Scientist: The target is a DUF6318 domain-containing protein from an unclassified Aeromicrobium: MPPQASEDSPEGAAAFVKHYVDVFNYAAATGDVDELSRLSSPDCEGCQKYASKFRAIYSGGDRIAEKLWTLSDSDLLISRHMRVTAVINVNKGHGQTQPYKFNFDLPNEAPFVVEQLTLEETS

The starting binder is a nanobody: QVQLVESGGGLVQPGGRLRLSCAASGFTEPPWLMQWYRQSPGTERELVAAITAIGGGTDYGDSVKGRFTISRDNAKTTVYLEMNSLKPEDTATYYCSAFLGILEYWGRGTQVTVSS

Predicted structure:
Amino acid sequence: MPPQASEDSPEGAAAFVKHYVDVFNYAAATGDVDELSRLSSPDCEGCQKYASKFRAIYSGGDRIAEKLWTLSDSDLLISRHMRVTAVINVNKGHGQTQPYKFNFDLPNEAPFVVEQLTLEETS
Amino acid sequence: QVQLVESGGGLVQPGGRLRLSCAASGFTEPPWLMQWYRQSPGTERELVAAITAIGGGTDYGDSVKGRFTISRDNAKTTVYLEMNSLKPEDTATYYCSAFLGILEYWGRGTQVTVSS
């Protein structure tokens, strides 16, 4: 984990979420969810859902062939309540991507873990 | 619009059989993972069975191994759960789910009741 991602600051929170996206993509590409789970609270249902789905897909012999999440620095918003909102371009296969807003709820201070991961409703 | 519709639930005596179906519509490609879950009142939702899109690999909850079989049709739009040797403990609402990309989709559920 990059050192900045451990800093007790808004910049540290943003760096942590960028690192989390990299770890998410690693789990999706390999089925190895150990680090994703370590960076996630056991009570984070959204986090644990993705970890369990990746585990199930790979134990069943399938693979996810493409990088799922793409994030740029300009797509992050840190709220006053240590919620990082990210616009993540999700690869849907067949050359198509779609932007989704995800909320990453973090503790008020370092060390960071994702306490809740939610997808903003689009309707 | 994506839609999952379960059917085949009902009342059956212990030792009986049922076949649940989950018809998926609105997907542009086969969901990567389709699953059956069940939930009884006062309990947490429990994974029953899972099947993958390409390899067709299956997995089962410990309490149903050897009795239940998950399968998909050739078009990969319908998932089945063959339930044999049913027990009162299998009484629950059974839910179909599908996972594709980053989204998980759920049906409304179908009731299975195993009682004499």

How does it sit?

Colleague: Numbered sequentially along each chain, the binder's Trp32, Leu33 and Phe99 surround target Ile57, on a helix. Binder Gln35, Tyr37 and Glu104 engage target Lys53, CDR2 hydrogen-bonds to target Asp62 in a loop, and binder Ile102 lies against target Tyr50. These structures, like every gain, loss or tie we discuss, are computed rather than measured.

Scientist: With that as the baseline, what about L33Y in CDR1 with T52S in CDR2?

Colleague: The variant is expected to be a far weaker binder. Binder Leu33 touches target Lys53, Ala56 and Ile57, while binder Thr52 meets target Ile57, Gly60 and Asp62. No reliable pose emerges afterward, and neither replacement can be blamed alone.

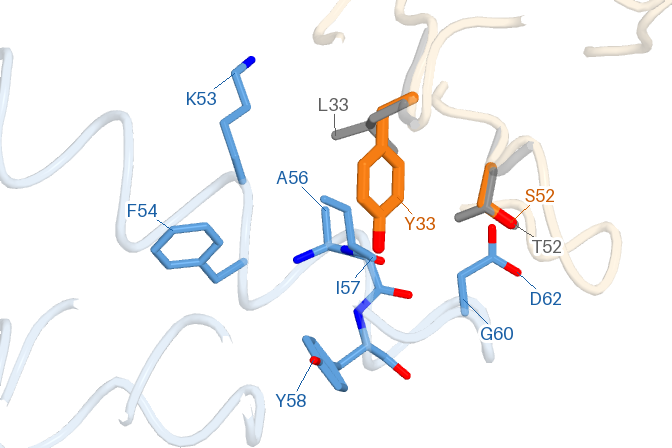
L33Y and T52S laid onto the baseline pose near target Lys53, Ile57 and Asp62, with old side chains gray, new ones orange and target residues blue. These views use one predicted model apiece and draw its polar contacts as dashes; some don't hold up in repeat predictions, and the text doesn't count them.

Scientist: And I54H, in CDR2?

Colleague: Predicted binding hardly moves. Either residue bonds to target Asp62 through its backbone, which may explain the tolerance, although binder Thr52 loses some packing.

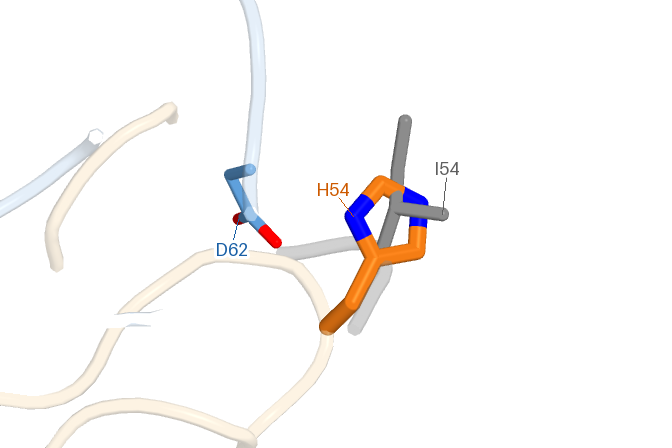
I54H beside target Asp62.

Scientist: What does E29I do in CDR1?

Colleague: It is expected to bind about as well. Glutamate only grazes target Lys92 and His94; isoleucine rests on His94 without evident benefit.

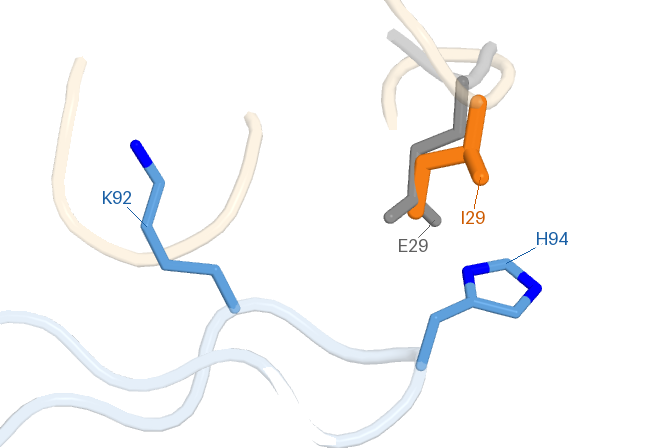
E29I with target Lys92 and His94.

Scientist: How about F99L with I102L, in CDR3?

Colleague: A much weaker binder is expected. Binder Phe99 lies against target Tyr50, Lys53 and Ile57, and binder Ile102 against target Tyr50, Val90 and Tyr100. The leucine pair cannot be placed confidently, suggesting that hydrophobicity is insufficient without a matching shape.

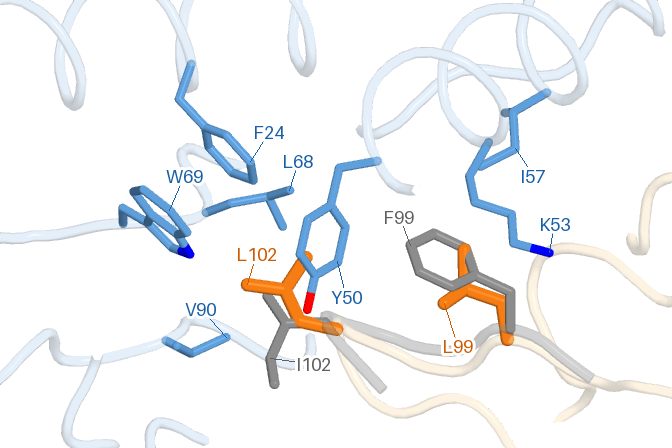
F99L and I102L near target Tyr50, Ile57 and Val90.

Scientist: And I102T alone?

Colleague: That is expected to be a comparable binder. Threonine keeps the packing and backbone hydrogen bond with target Tyr50, trades target Val90 and Tyr100 for Phe24, Leu68 and Trp69, and hydrogen-bonds to Trp69. The new contacts may offset those lost.

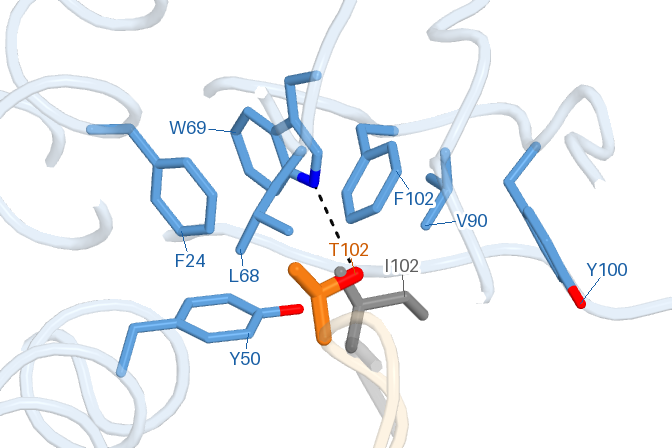
I102T among target Phe24, Tyr50, Leu68 and Trp69.

Scientist: What happens with W32E, in CDR1?

Colleague: It is expected to be a far weaker binder. Tryptophan covers target Ile57, Ile64 and Leu68, whereas the variant has no dependable pose. A charged carboxylate probably suits that hydrophobic patch poorly.

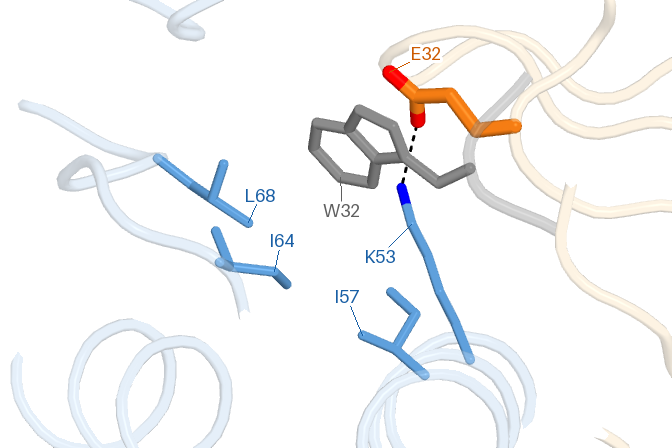
W32E facing target Ile57, Ile64 and Leu68.

Scientist: What about Q35V in CDR1 with I102W?

Colleague: The expectation is a much weaker binder, with uncertain placement. Valine cannot make glutamine's side-chain hydrogen bond to target Lys53, and tryptophan might crowd the space by target Tyr50. Either or both could be responsible.

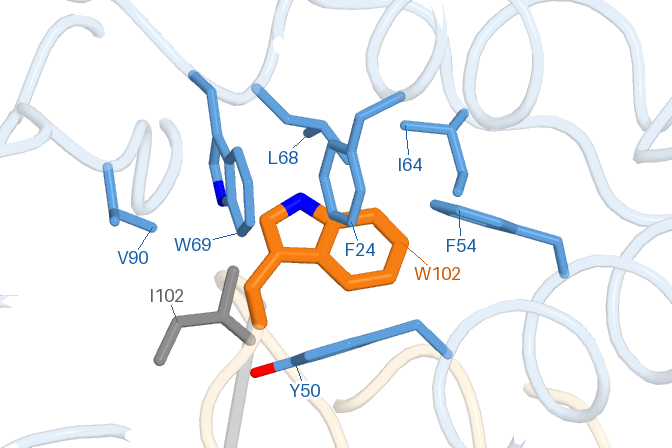
I102W near target Tyr50, Trp69 and Val90.

Scientist: And L103D, in CDR3?

Colleague: Expected binding stays level. Leucine merely brushes target Tyr100 and Leu119; aspartate forms a salt bridge with target Lys92 and a hydrogen bond to Tyr100. Binder Glu104 loses its packing on target Lys53, however, and stripping water from charges may also offset the gain.

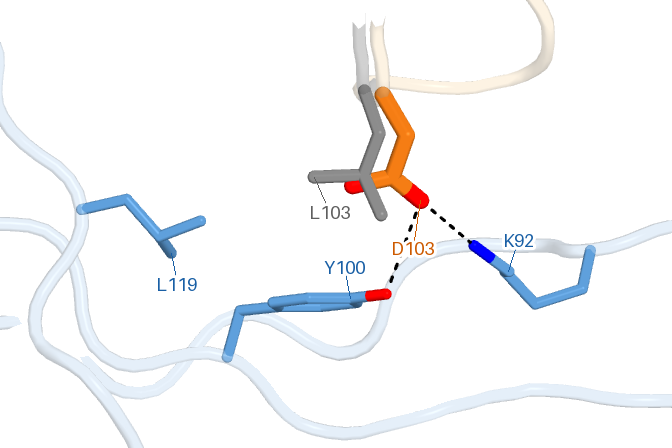
L103D with target Lys92, Tyr100 and Leu119.

Scientist: What if F99Q accompanies I102L?

Colleague: That pair is expected to make a far weaker binder, with no trustworthy pose. Polar glutamine may substitute poorly for the ring against target Tyr50 and Ile57, but its effect is entangled with the leucine's.

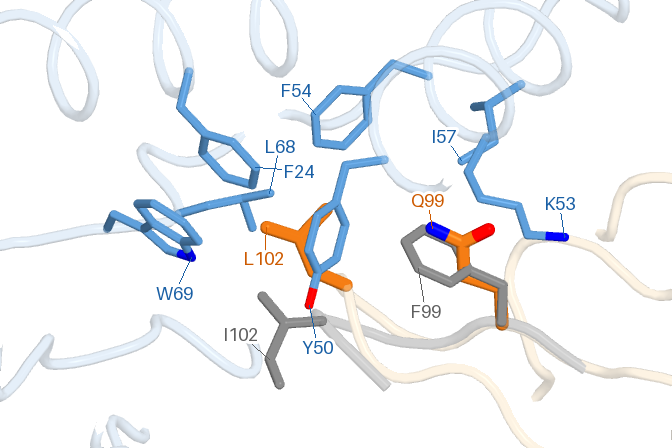
F99Q and I102L laid onto the baseline pose near target Tyr50, Lys53 and Ile57.

Scientist: And F99M by itself?

Colleague: Again, a much weaker binder is expected, and its position is unresolved. This isolates binder Phe99. Methionine is hydrophobic but flexible, so the flat, rigid ring probably matters against target Tyr50, Lys53 and Ile57.

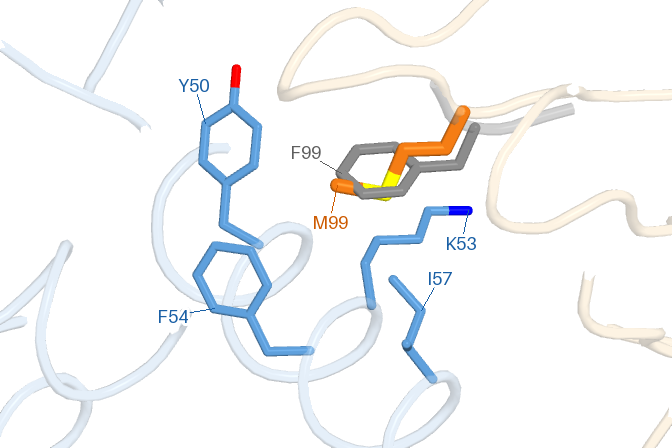
F99M beside target Tyr50, Lys53, Phe54 and Ile57.

Scientist: How about A53G in CDR2 with G101Y in CDR3?

Colleague: This variant is expected to be a stronger binder and becomes the baseline. Binder Gly101 has no stable contact, whereas tyrosine reaches target Asn91, Lys92 and Gly93. Binder Gly53 keeps the backbone bond to target Asp62, and binder Ile54 now packs there too. The added surface plausibly helps, but neither replacement earns the credit alone.

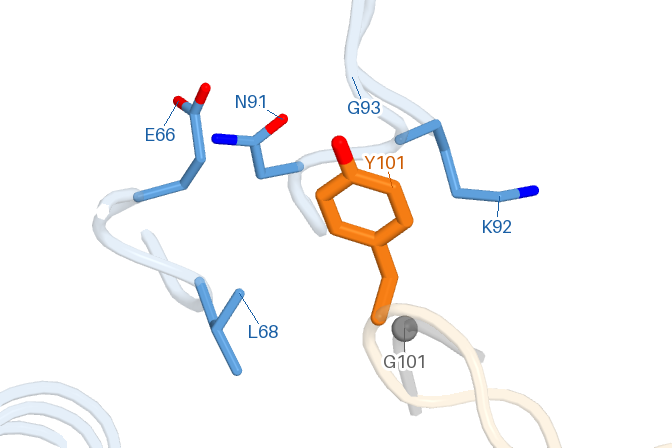
G101Y near target Asn91, Lys92 and Gly93.

Scientist: On that baseline, what does G55S do in CDR2?

Colleague: A stronger binder is expected, so it carries forward too. Serine keeps glycine's backbone bond to target Asp62 and adds hydrogen bonds to Asp62 and the backbone of target Gly61. Its small hydroxyl seems well suited to this polar loop. Meanwhile, binder Ile102 gains contact with target Phe102, and binder Tyr101 leaves target Asn91 and Gly93.

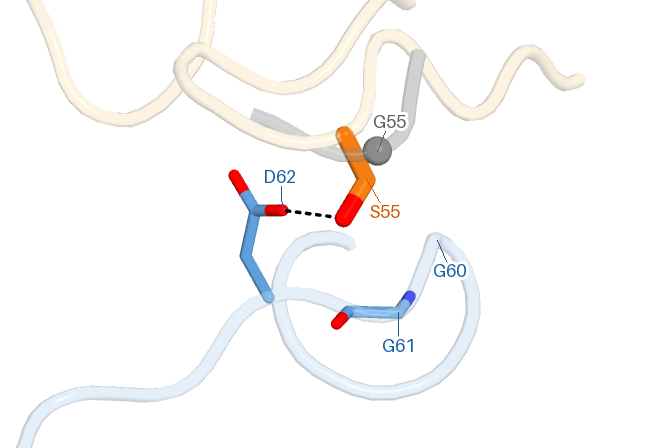
G55S with target Gly60, Gly61 and Asp62.

Scientist: And E104I, in CDR3?

Colleague: It is expected to be a weaker binder than the new baseline. Isoleucine rests against target Lys49 and Lys53 but gives up glutamate's salt bridge to Lys53. Neighboring CDR3 contacts also shift, so the lost charge may be only part of the cause.

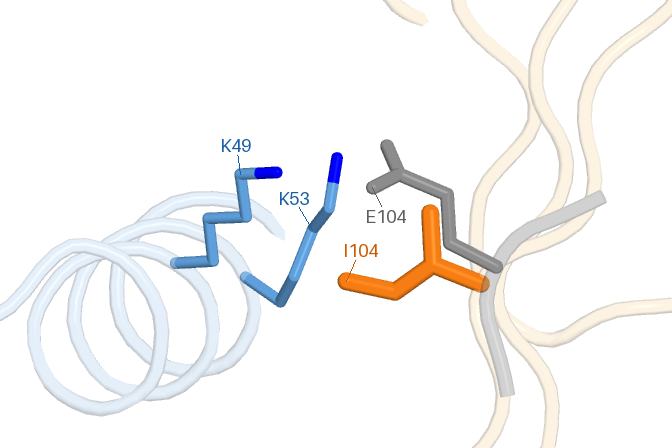
E104I beside target Lys49 and Lys53.

Scientist: What about Q35W?

Colleague: A weaker binder is expected here as well. Tryptophan leans on target Lys53, but the hydrogen bonds from binder Gln35 and framework Tyr37 to that lysine disappear, alongside shifts in CDR3. The lysine appears to prefer polar partners.

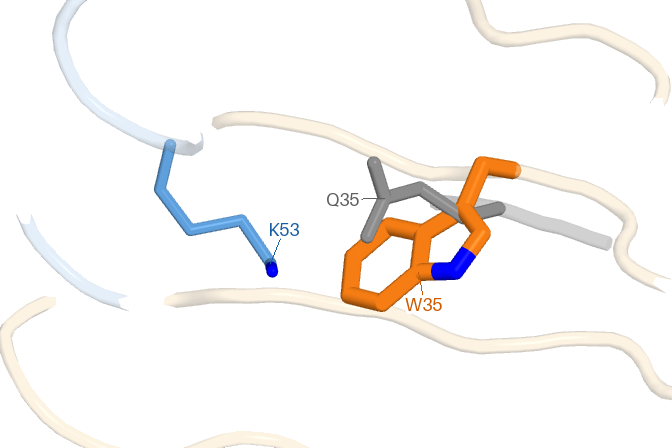
Q35W against target Lys53.

Scientist: And E104A?

Colleague: Alanine is expected to give a weaker binder. It makes no lasting target contact. Both replacements of binder Glu104 remove the salt bridge to target Lys53 and both fall behind, which supports a role for the charge.

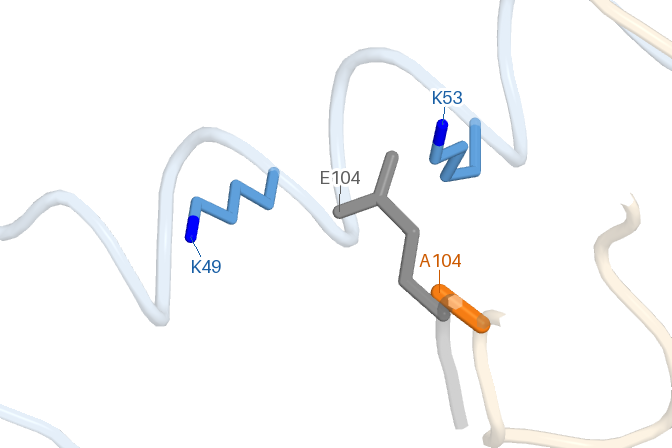
E104A near target Lys49 and Lys53.

Scientist: What does W32L with L33Y do?

Colleague: The variant is expected to be a far weaker binder and has no convincing pose. Leucine offers less surface than tryptophan to target Ile57, Ile64 and Leu68, while tyrosine may crowd the helix at target Ala56. Their contributions cannot be separated.

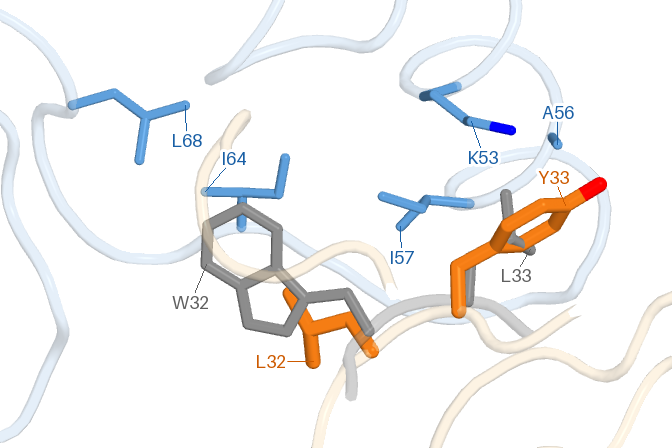
W32L and L33Y with target Ala56, Ile57, Ile64 and Leu68.

Scientist: And I54V with S55T?

Colleague: An equally good binder is expected, roughly, so the baseline stands. Valine preserves the packing and backbone bond at target Asp62. Threonine keeps serine's bonds to Asp62 and reaches the backbone of target Gly60 instead of Gly61.

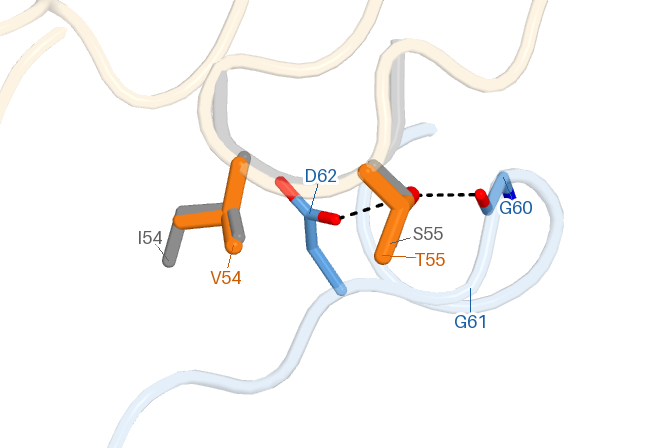
I54V and S55T beside target Gly60, Gly61 and Asp62.

Scientist: Which design is best overall?

Colleague: The one carrying A53G, G55S and G101Y, which has a confidently predicted interface and is expected to be a far stronger binder than the start: QVQLVESGGGLVQPGGRLRLSCAASGFTEPPWLMQWYRQSPGTERELVAAITGISGGTDYGDSVKGRFTISRDNAKTTVYLEMNSLKPEDTATYYCSAFLYILEYWGRGTQVTVSS

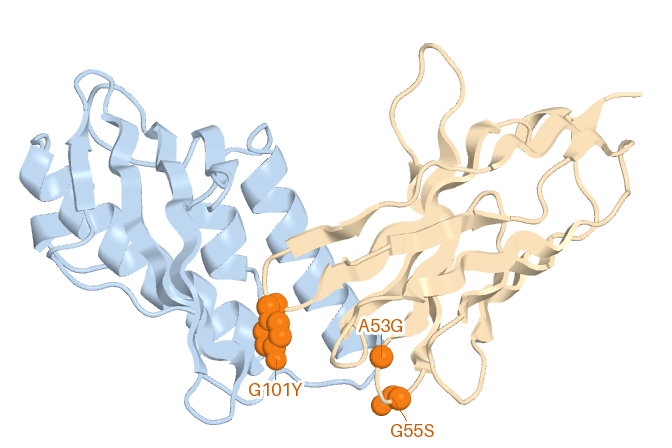
The final complex, with the target pale blue, the binder pale orange and side chains that differ from the start as orange spheres.

Scientist: So what does this target want from a binder?

Colleague: The predictions favor aromatic rings at binder Trp32 and Phe99, with Leu33 alongside, covering the hydrophobic surface around target Ile57. For target Lys53, they favor hydrogen bonds from binder Gln35 and Tyr37 and a negative charge at binder position 104. The target's Asp62 loop suits CDR2 backbone bonds, binder Thr52 and a small hydroxyl side chain at position 55. Binder Tyr101, against target Lys92, is favored together with binder Gly53. Binder position 102 accepts isoleucine or threonine beside target Tyr50, and binder positions 29, 54 and 103 tolerate the replacements tried.

The predictions argue against placing a negative charge on the hydrophobic patch, removing the rings that cover it, or trading the polar partners of target Lys53 for hydrophobic ones.